# Minibinder substitutions against RecX

A tyrosine on a helix, close to an arginine and a lysine, marked one end of the site on the target, the regulatory protein RecX from Alphaproteobacteria. The binder was a helical minibinder of 86 residues. All structures and effects on binding came from computer modelling rather than measurement.

Target sequence: MSLSIADLAELRQRLTSGFGPIESEVMAEKAASLGYHGRQVEKAMAALKAFDAAPGSADERLILVKAAARDVWKFFVQREACGMRDQRDAIRHYGIPPEVLARLGAIEK

Starting binder, the first working design: MRRLSPAEVLREFLERSKGASAAEFQELAIRYFGWGEEELRRRLERARSEEEEREIWRESYRKAREAMREALREVRRERGLPPAAQ

A model of the two together, with the target as the first chain:
Amino acid sequence: MSLSIADLAELRQRLTSGFGPIESEVMAEKAASLGYHGRQVEKAMAALKAFDAAPGSADERLILVKAAARDVWKFFVQREACGMRDQRDAIRHYGIPPEVLARLGAIEK
Amino acid sequence: MRRLSPAEVLREFLERSKGASAAEFQELAIRYFGWGEEELRRRLERARSEEEEREIWRESYRKAREAMREALREVRRERGLPPAAQ
């Protein structure tokens, strides 16, 4: 399958939005912020899943839920700073449960 | 399994990135043109601090972006088109 001339123009246009050195550095910093915070959310969800597979005390679980809520909140702040205001995709992608979302407070309330 | 040509990779990337947000575009760019998921995971697992992880993401994005530019140059050369100004 080959690219059309229109496809090449579209790719060039999207690439030129980060063409200058300053814009390239800004995009790299966004990637760092989103990558790091997204990975923290992924780890927090994995920790909850692992805990539920071999559960300990309710107090231990609450600690994990609170930690996950802090990570999710930080991630949503970074997404908004990067121009991503619709958090539904992230909730779906990372499998963020309602109990974690409820502890964010400001986002749901 | 046949390896995709630069044109085929760029075409698939364009289709997947249609309507993507900036963050989704960056994630796809890293996936299609970066070090590959295994190498990225290996580097992230070795990081000892938040700053080291952030630098890995910065480098992965820079690598992906340069690889996309190179793929575009390659396709343009193969078709006899002038080099893109990028």
């Amino acid at each position: 399958m080959s690219l059309s001339i229109a496809d090449l123009a579209e790719l060039r246009q999207r690439l030129t939005s980060g063409f200058g050195p300053i814009e390239s550095e800004v995009m790299a910093e966004k990637a760092a912020s989103l990558g790091y915070h997204g990975r923290q959310v992924e780890k927090a969800m994995a920790a909850l899943k692992a805990f539920d597979a071999a559960p300990g005390s309710a107090d231990e679980r609450l600690i994990l839920v609170k930690a996950a809520a802090r990570d999710v909140w930080k991630f949503f702040v970074q997404r908004e700073a990067c121009g991503m205001r619709d958090q539904r995709d992230a909730i779906r992608h990372y499998g963020i449960p309602p109990e974690v979302l409820a502890r964010l407070g400001a986002i749901e309330k | 399994m046949r390896r995709l040509s630069p044109a085929e990779v760029l075409r698939e990337f364009l289709e997947r990135s249609k309507g993507a947000s900036a963050a989704e575009f960056q994630e796809l760019a890293i996936r299609y043109f970066g070090w590959g998921e295994e190498e990225l995971r290996r580097r992230l697992e070795r990081a000892r601090s938040e700053e080291e992880e952030r630098e890995i993401w910065r480098e992965s994005y820079r690598k992906a972006r340069e690889a996309m530019r190179e793929a575009l140059r390659e396709v343009r050369r193969e078709r006899g088109l002038p080099p893109a100004a990028q």

1. Changing binder glutamate 53 to phenylalanine gave a mutant predicted to bind far worse. In helix 4, the glutamate had rested against target Tyr36 and formed salt bridges with target Arg39 and Lys43. The mutant could not be placed reliably, possibly because an uncharged ring cannot pair with those positive charges.

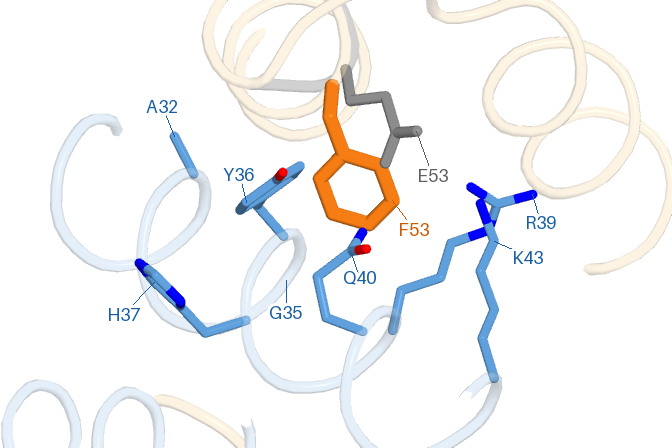
Glutamate 53 (gray) to phenylalanine (orange), overlaid on the earlier pose, with target residues including Tyr36, Arg39 and Lys43 in blue. Each close-up shows one of several predicted models, with close polar atoms joined by dashes; the discussion ignores those that don't recur across predictions.

2. With tryptophan 57 changed to tyrosine, the binder was predicted to bind better, and this became the working design. Both rings, on helix 4, lay against target Ala32 and Gly35 and hydrogen bonded to the glycine's backbone. Tyrosine also reached target Tyr36, suggesting that the smaller ring fitted this surface more closely.

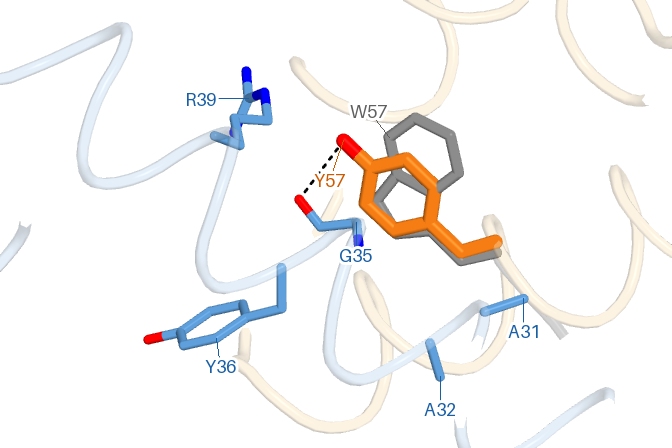
Tryptophan 57 to tyrosine, beside target Ala32, Gly35 and Tyr36.

3. Leucine 44 to lysine made predicted binding far worse. The leucine, in helix 3, had leaned on target Arg39. No dependable complex emerged, but a positive charge beside that arginine would plausibly be repelled.

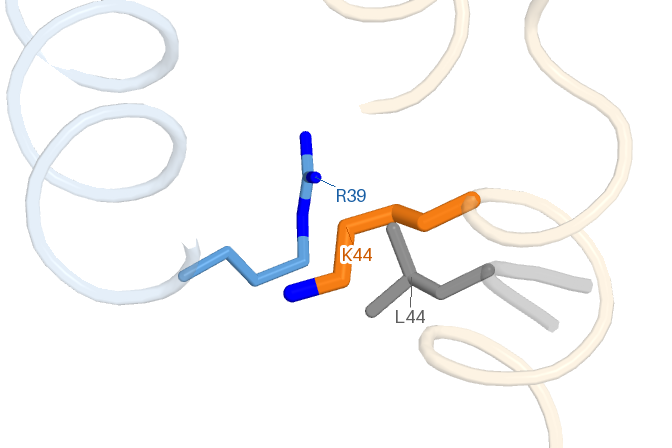
Leucine 44 to lysine, with target Arg39.

4. Glutamine 26 to phenylalanine left predicted binding about the same and was not kept. This helix 2 position lost its hydrogen bond to the backbone of target Met27, still touched that methionine and gained contact with target Leu34. The added nonpolar contact may have offset the loss.

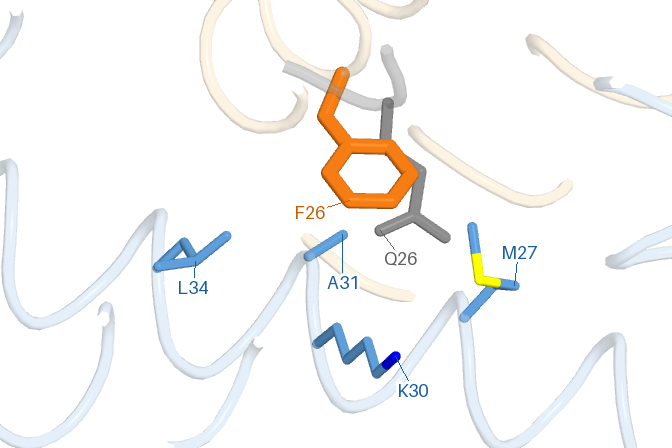
Glutamine 26 to phenylalanine, near target Met27, Ala31 and Leu34.

5. A mutant combining methionine 68 to phenylalanine with leucine 72 to lysine was predicted to bind worse. In helix 4, Phe68 preserved the contact with target Leu15, whereas Lys72 gave up the leucine's packing against target Leu8, Leu11 and Arg12. Binder Arg65 also stopped packing against target Phe19. A charge facing the leucine patch was a likely cause, though neither substitution was tested alone.

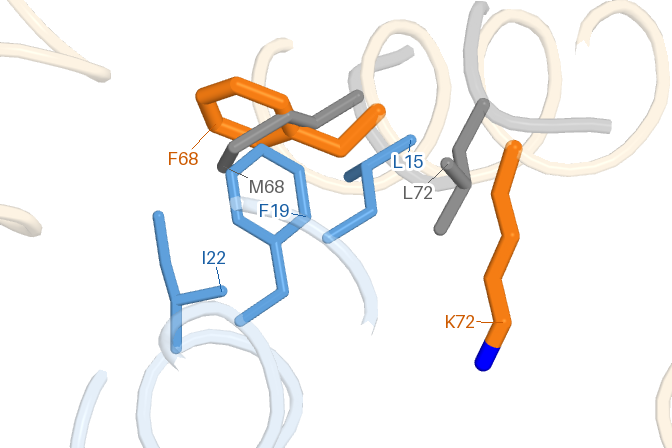
Leucine 72 to lysine and methionine 68 to phenylalanine, with the old binder overlaid on the new pose, near target Leu15, Phe19 and Ile22.

6. Arginine 58 to isoleucine, tyrosine 61 to serine and arginine 79 to methionine together gave far worse predicted binding. Along helix 4, Arg58 had formed a salt bridge with target Glu29, Tyr61 had covered target Met27, Ala28 and Ala31, and Arg79 had hydrogen bonded to the backbone of target Leu3. The replacements seemed ill suited to those roles, but their separate effects were unknown and the binder's placement was uncertain.

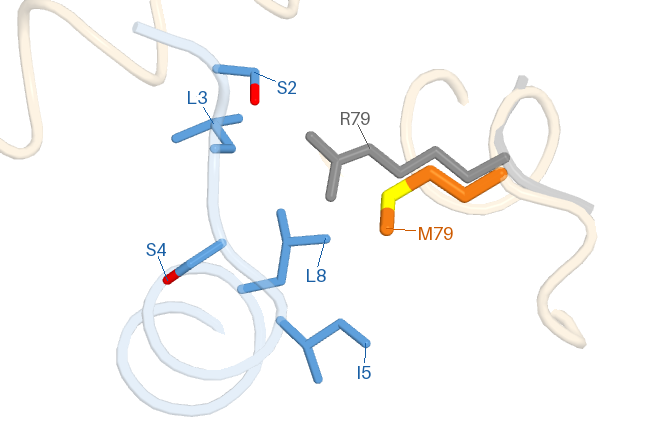
Arginine 79 to methionine, overlaid on the earlier pose near target Leu3 and Leu8.

7. Arginine 79 to histidine made little difference to predicted binding, and arginine stayed. Histidine kept the hydrogen bond to the backbone of target Leu3 but no longer packed against it, suggesting that this packing was dispensable.

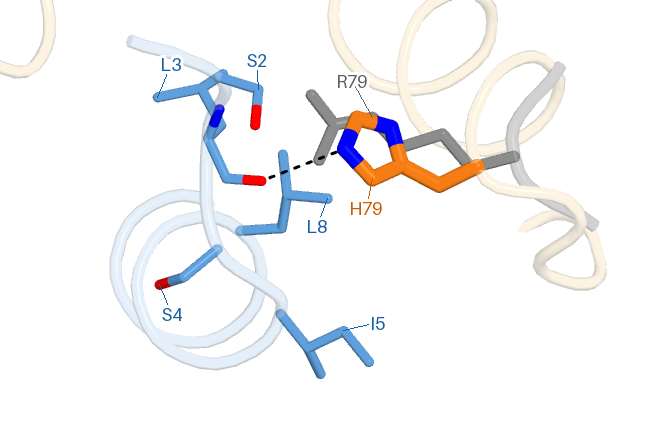
Arginine 79 to histidine, beside target Ser2, Leu3 and Ser4.

8. The mutant carrying alanine 20 to tryptophan, glutamate 50 to valine and arginine 79 to tyrosine was predicted to bind far worse. The backbone of Ala20, in a loop, had hydrogen bonded to target Arg14, while Glu50 had touched target Tyr36 and Arg79 target Leu3. Bulky rings may have crowded the interface, but there was no trustworthy complex to check.

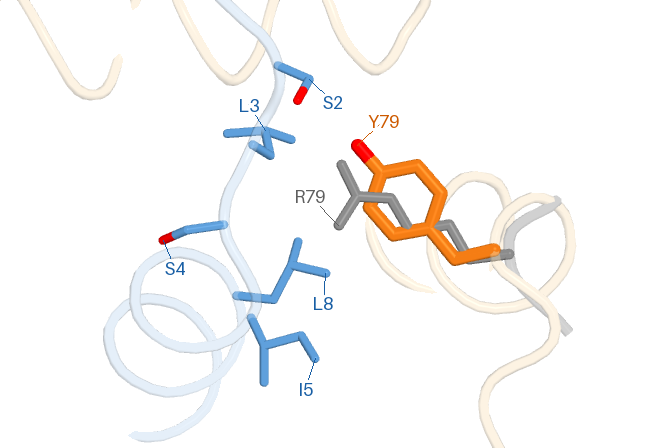
Arginine 79 to tyrosine, overlaid on the earlier pose near target Leu3 and Leu8.

9. Pairing phenylalanine 25 to tryptophan with glutamate 50 to arginine made predicted binding far worse. Phe25, in helix 2, had sat against target Leu11 and Arg14, and Glu50 against target Tyr36. The mutant found no convincing placement, perhaps because of the larger ring or the charge reversal near a positive part of RecX.

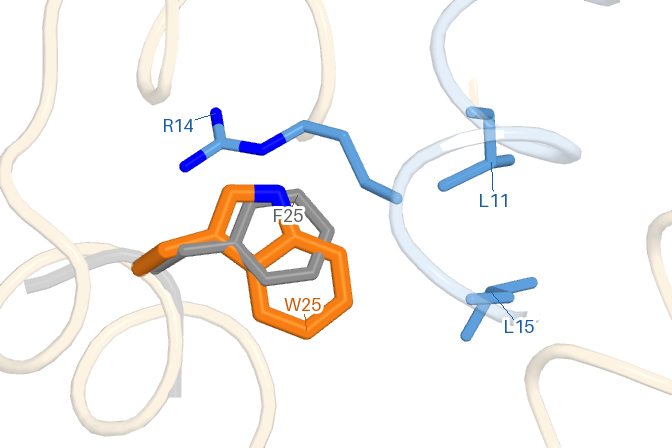
Phenylalanine 25 to tryptophan, overlaid on the earlier pose near target Leu11, Arg14 and Leu15.

10. Valine 9 to arginine plus arginine 76 to methionine yielded a binder predicted to bind better, and both entered the working design. Position 9, in helix 1, made no lasting target contact before or after. Arg76, in helix 4, had stood near the like charge of target Arg12, whereas methionine packed against that residue and target Leu8. Exchanging repulsion for packing was a plausible explanation, although the substitutions were not separated.

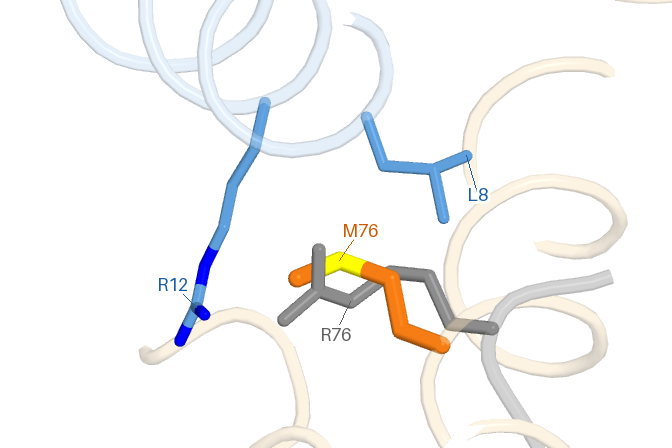
Arginine 76 to methionine, with target Leu8 and Arg12.

11. With alanine 23 to phenylalanine, leucine 44 to glutamine and arginine 65 to threonine, the mutant was predicted to bind far worse. Ala23 had touched target Met84 and Leu44 target Arg39, while Arg65 had hydrogen bonded to target Ser24 and the backbones of target Leu15 and Phe19. The modelled complex was unreliable, leaving crowding at 23, added polarity at 44 and shorter reach at 65 all possible causes.

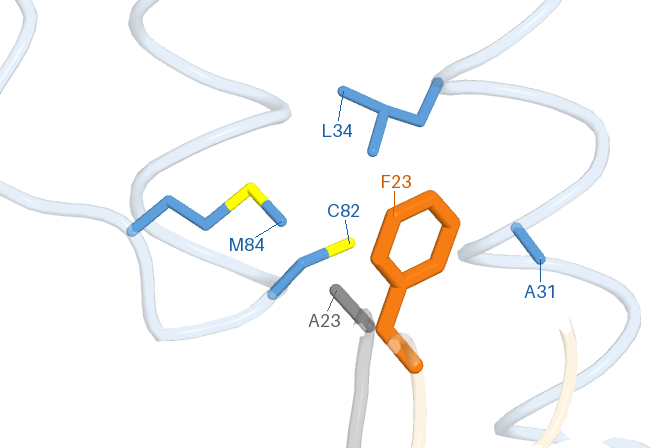
Alanine 23 to phenylalanine, near target Leu34, Cys82 and Met84.

12. Glutamine 26 to valine improved predicted binding and was carried forward. Valine kept the packing against target Met27 and Ala31 while dropping the hydrogen bonds to their backbones. Since phenylalanine had brought no gain, this surface appeared to prefer a side chain that was compact as well as nonpolar.

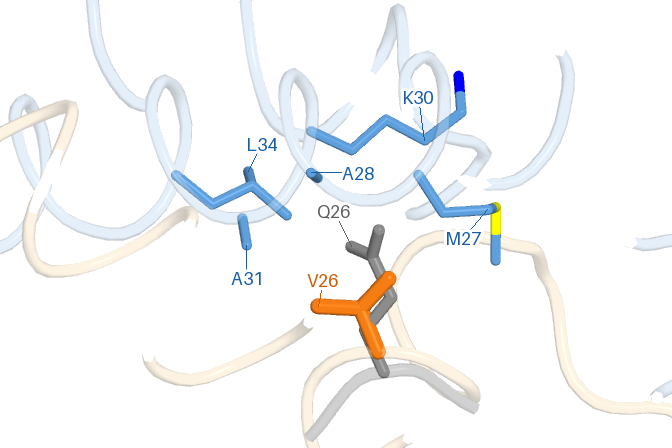
Glutamine 26 to valine, beside target Met27 and Ala31.

13. Lysine 18 to arginine, phenylalanine 25 to tyrosine and arginine 79 to glutamine produced a mutant predicted to bind better, which became the working design. Lys18, in a loop, had only grazed target Asp7, but arginine formed salt bridges with target Asp7 and Glu10. Tyr25 kept contact with target Met27 and lost it with target Arg14, which gained a hydrogen bond from binder Ser17. Gln79 retained the bond to the backbone of target Leu3. The new charge pairs may have helped, but their share was not isolated.

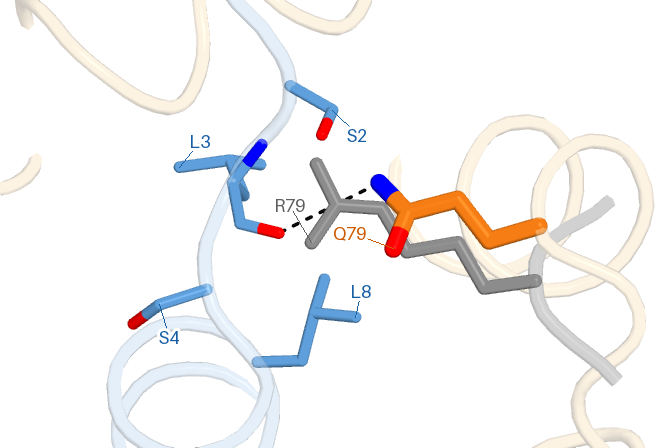
Arginine 79 to glutamine, near target Ser2, Leu3 and Leu8.

14. Alanine 22 to proline left predicted binding essentially unchanged and was set aside. In helix 2, the residue stayed against target Lys30 and exchanged target Met27 for Cys82, apparently an even trade.

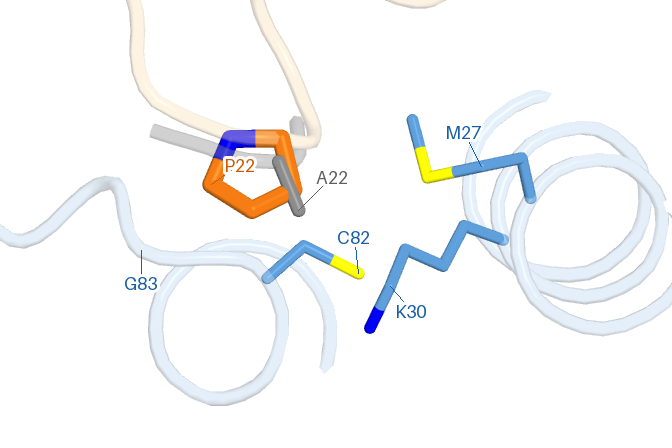
Alanine 22 to proline, with target Met27, Lys30 and Cys82.

15. A mutant with leucine 14 to arginine, arginine 65 to isoleucine and valine 75 to methionine was predicted to bind about as well as the working design, and was not adopted. The new arginine in helix 1 took over the salt bridges to target Asp7 and Glu10 from binder Arg18, but lay near the target's own Arg14. Ile65 held no stable contact, while Met75 settled against target Leu8. Gains and losses may have cancelled.

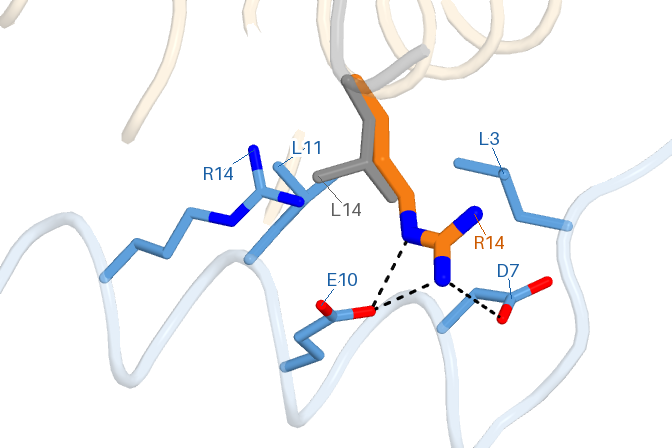
Leucine 14 to arginine, near target Asp7, Glu10 and Arg14.

16. Alanine 84 to glutamate had no clear effect on predicted binding and was dropped. Either residue in this terminal loop only brushed target Arg12, and no salt bridge formed.

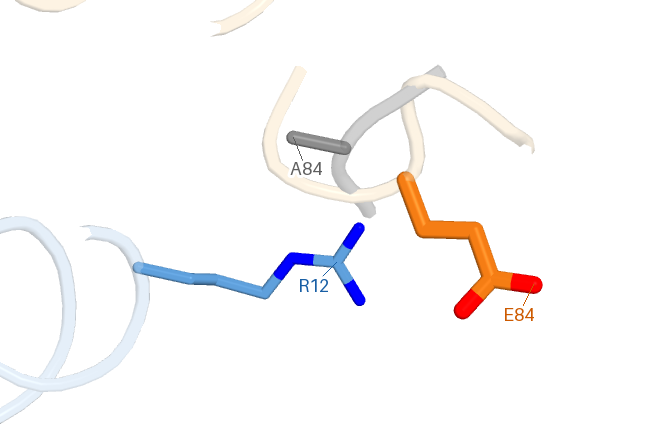
Alanine 84 to glutamate, with target Arg12.

The best design was mutant 13, predicted to bind far better than the start and with a confidently modelled interface. It carried Arg9, Arg18, Tyr25, Val26, Tyr57, Met76 and Gln79.

Final sequence: MRRLSPAERLREFLERSRGASAAEYVELAIRYFGWGEEELRRRLERARSEEEEREIYRESYRKAREAMREALREVMREQGLPPAAQ

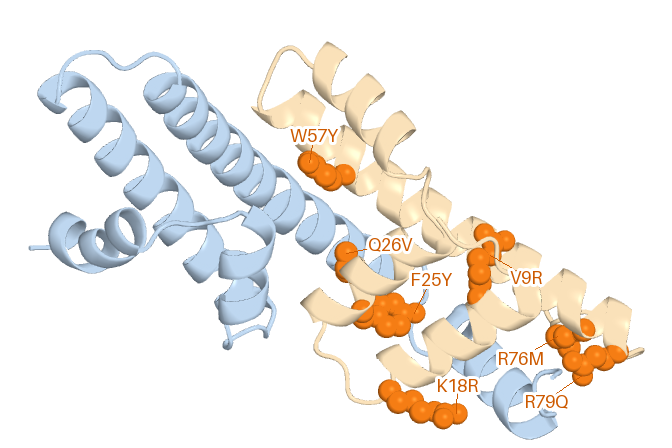
The final complex, with RecX pale blue, the binder pale orange and substituted side chains as orange spheres.

Around target Tyr36, Arg39 and Lys43, the predictions favored a binder with an acidic residue at 53, leucine at 44 and tyrosine at 57. Facing target Met27 and Ala31, they preferred a small nonpolar residue at 26. The target's leucine patch appeared to suit nonpolar residues at 68, 72 and 76, and its Asp7 and Glu10 an arginine at 18, though that evidence came from combined substitutions. Position 79 accepted several hydrogen-bonding side chains. The predictions argued against an aromatic ring at 53, a positive charge at 44 and, less directly, positive charges at 72 or 76.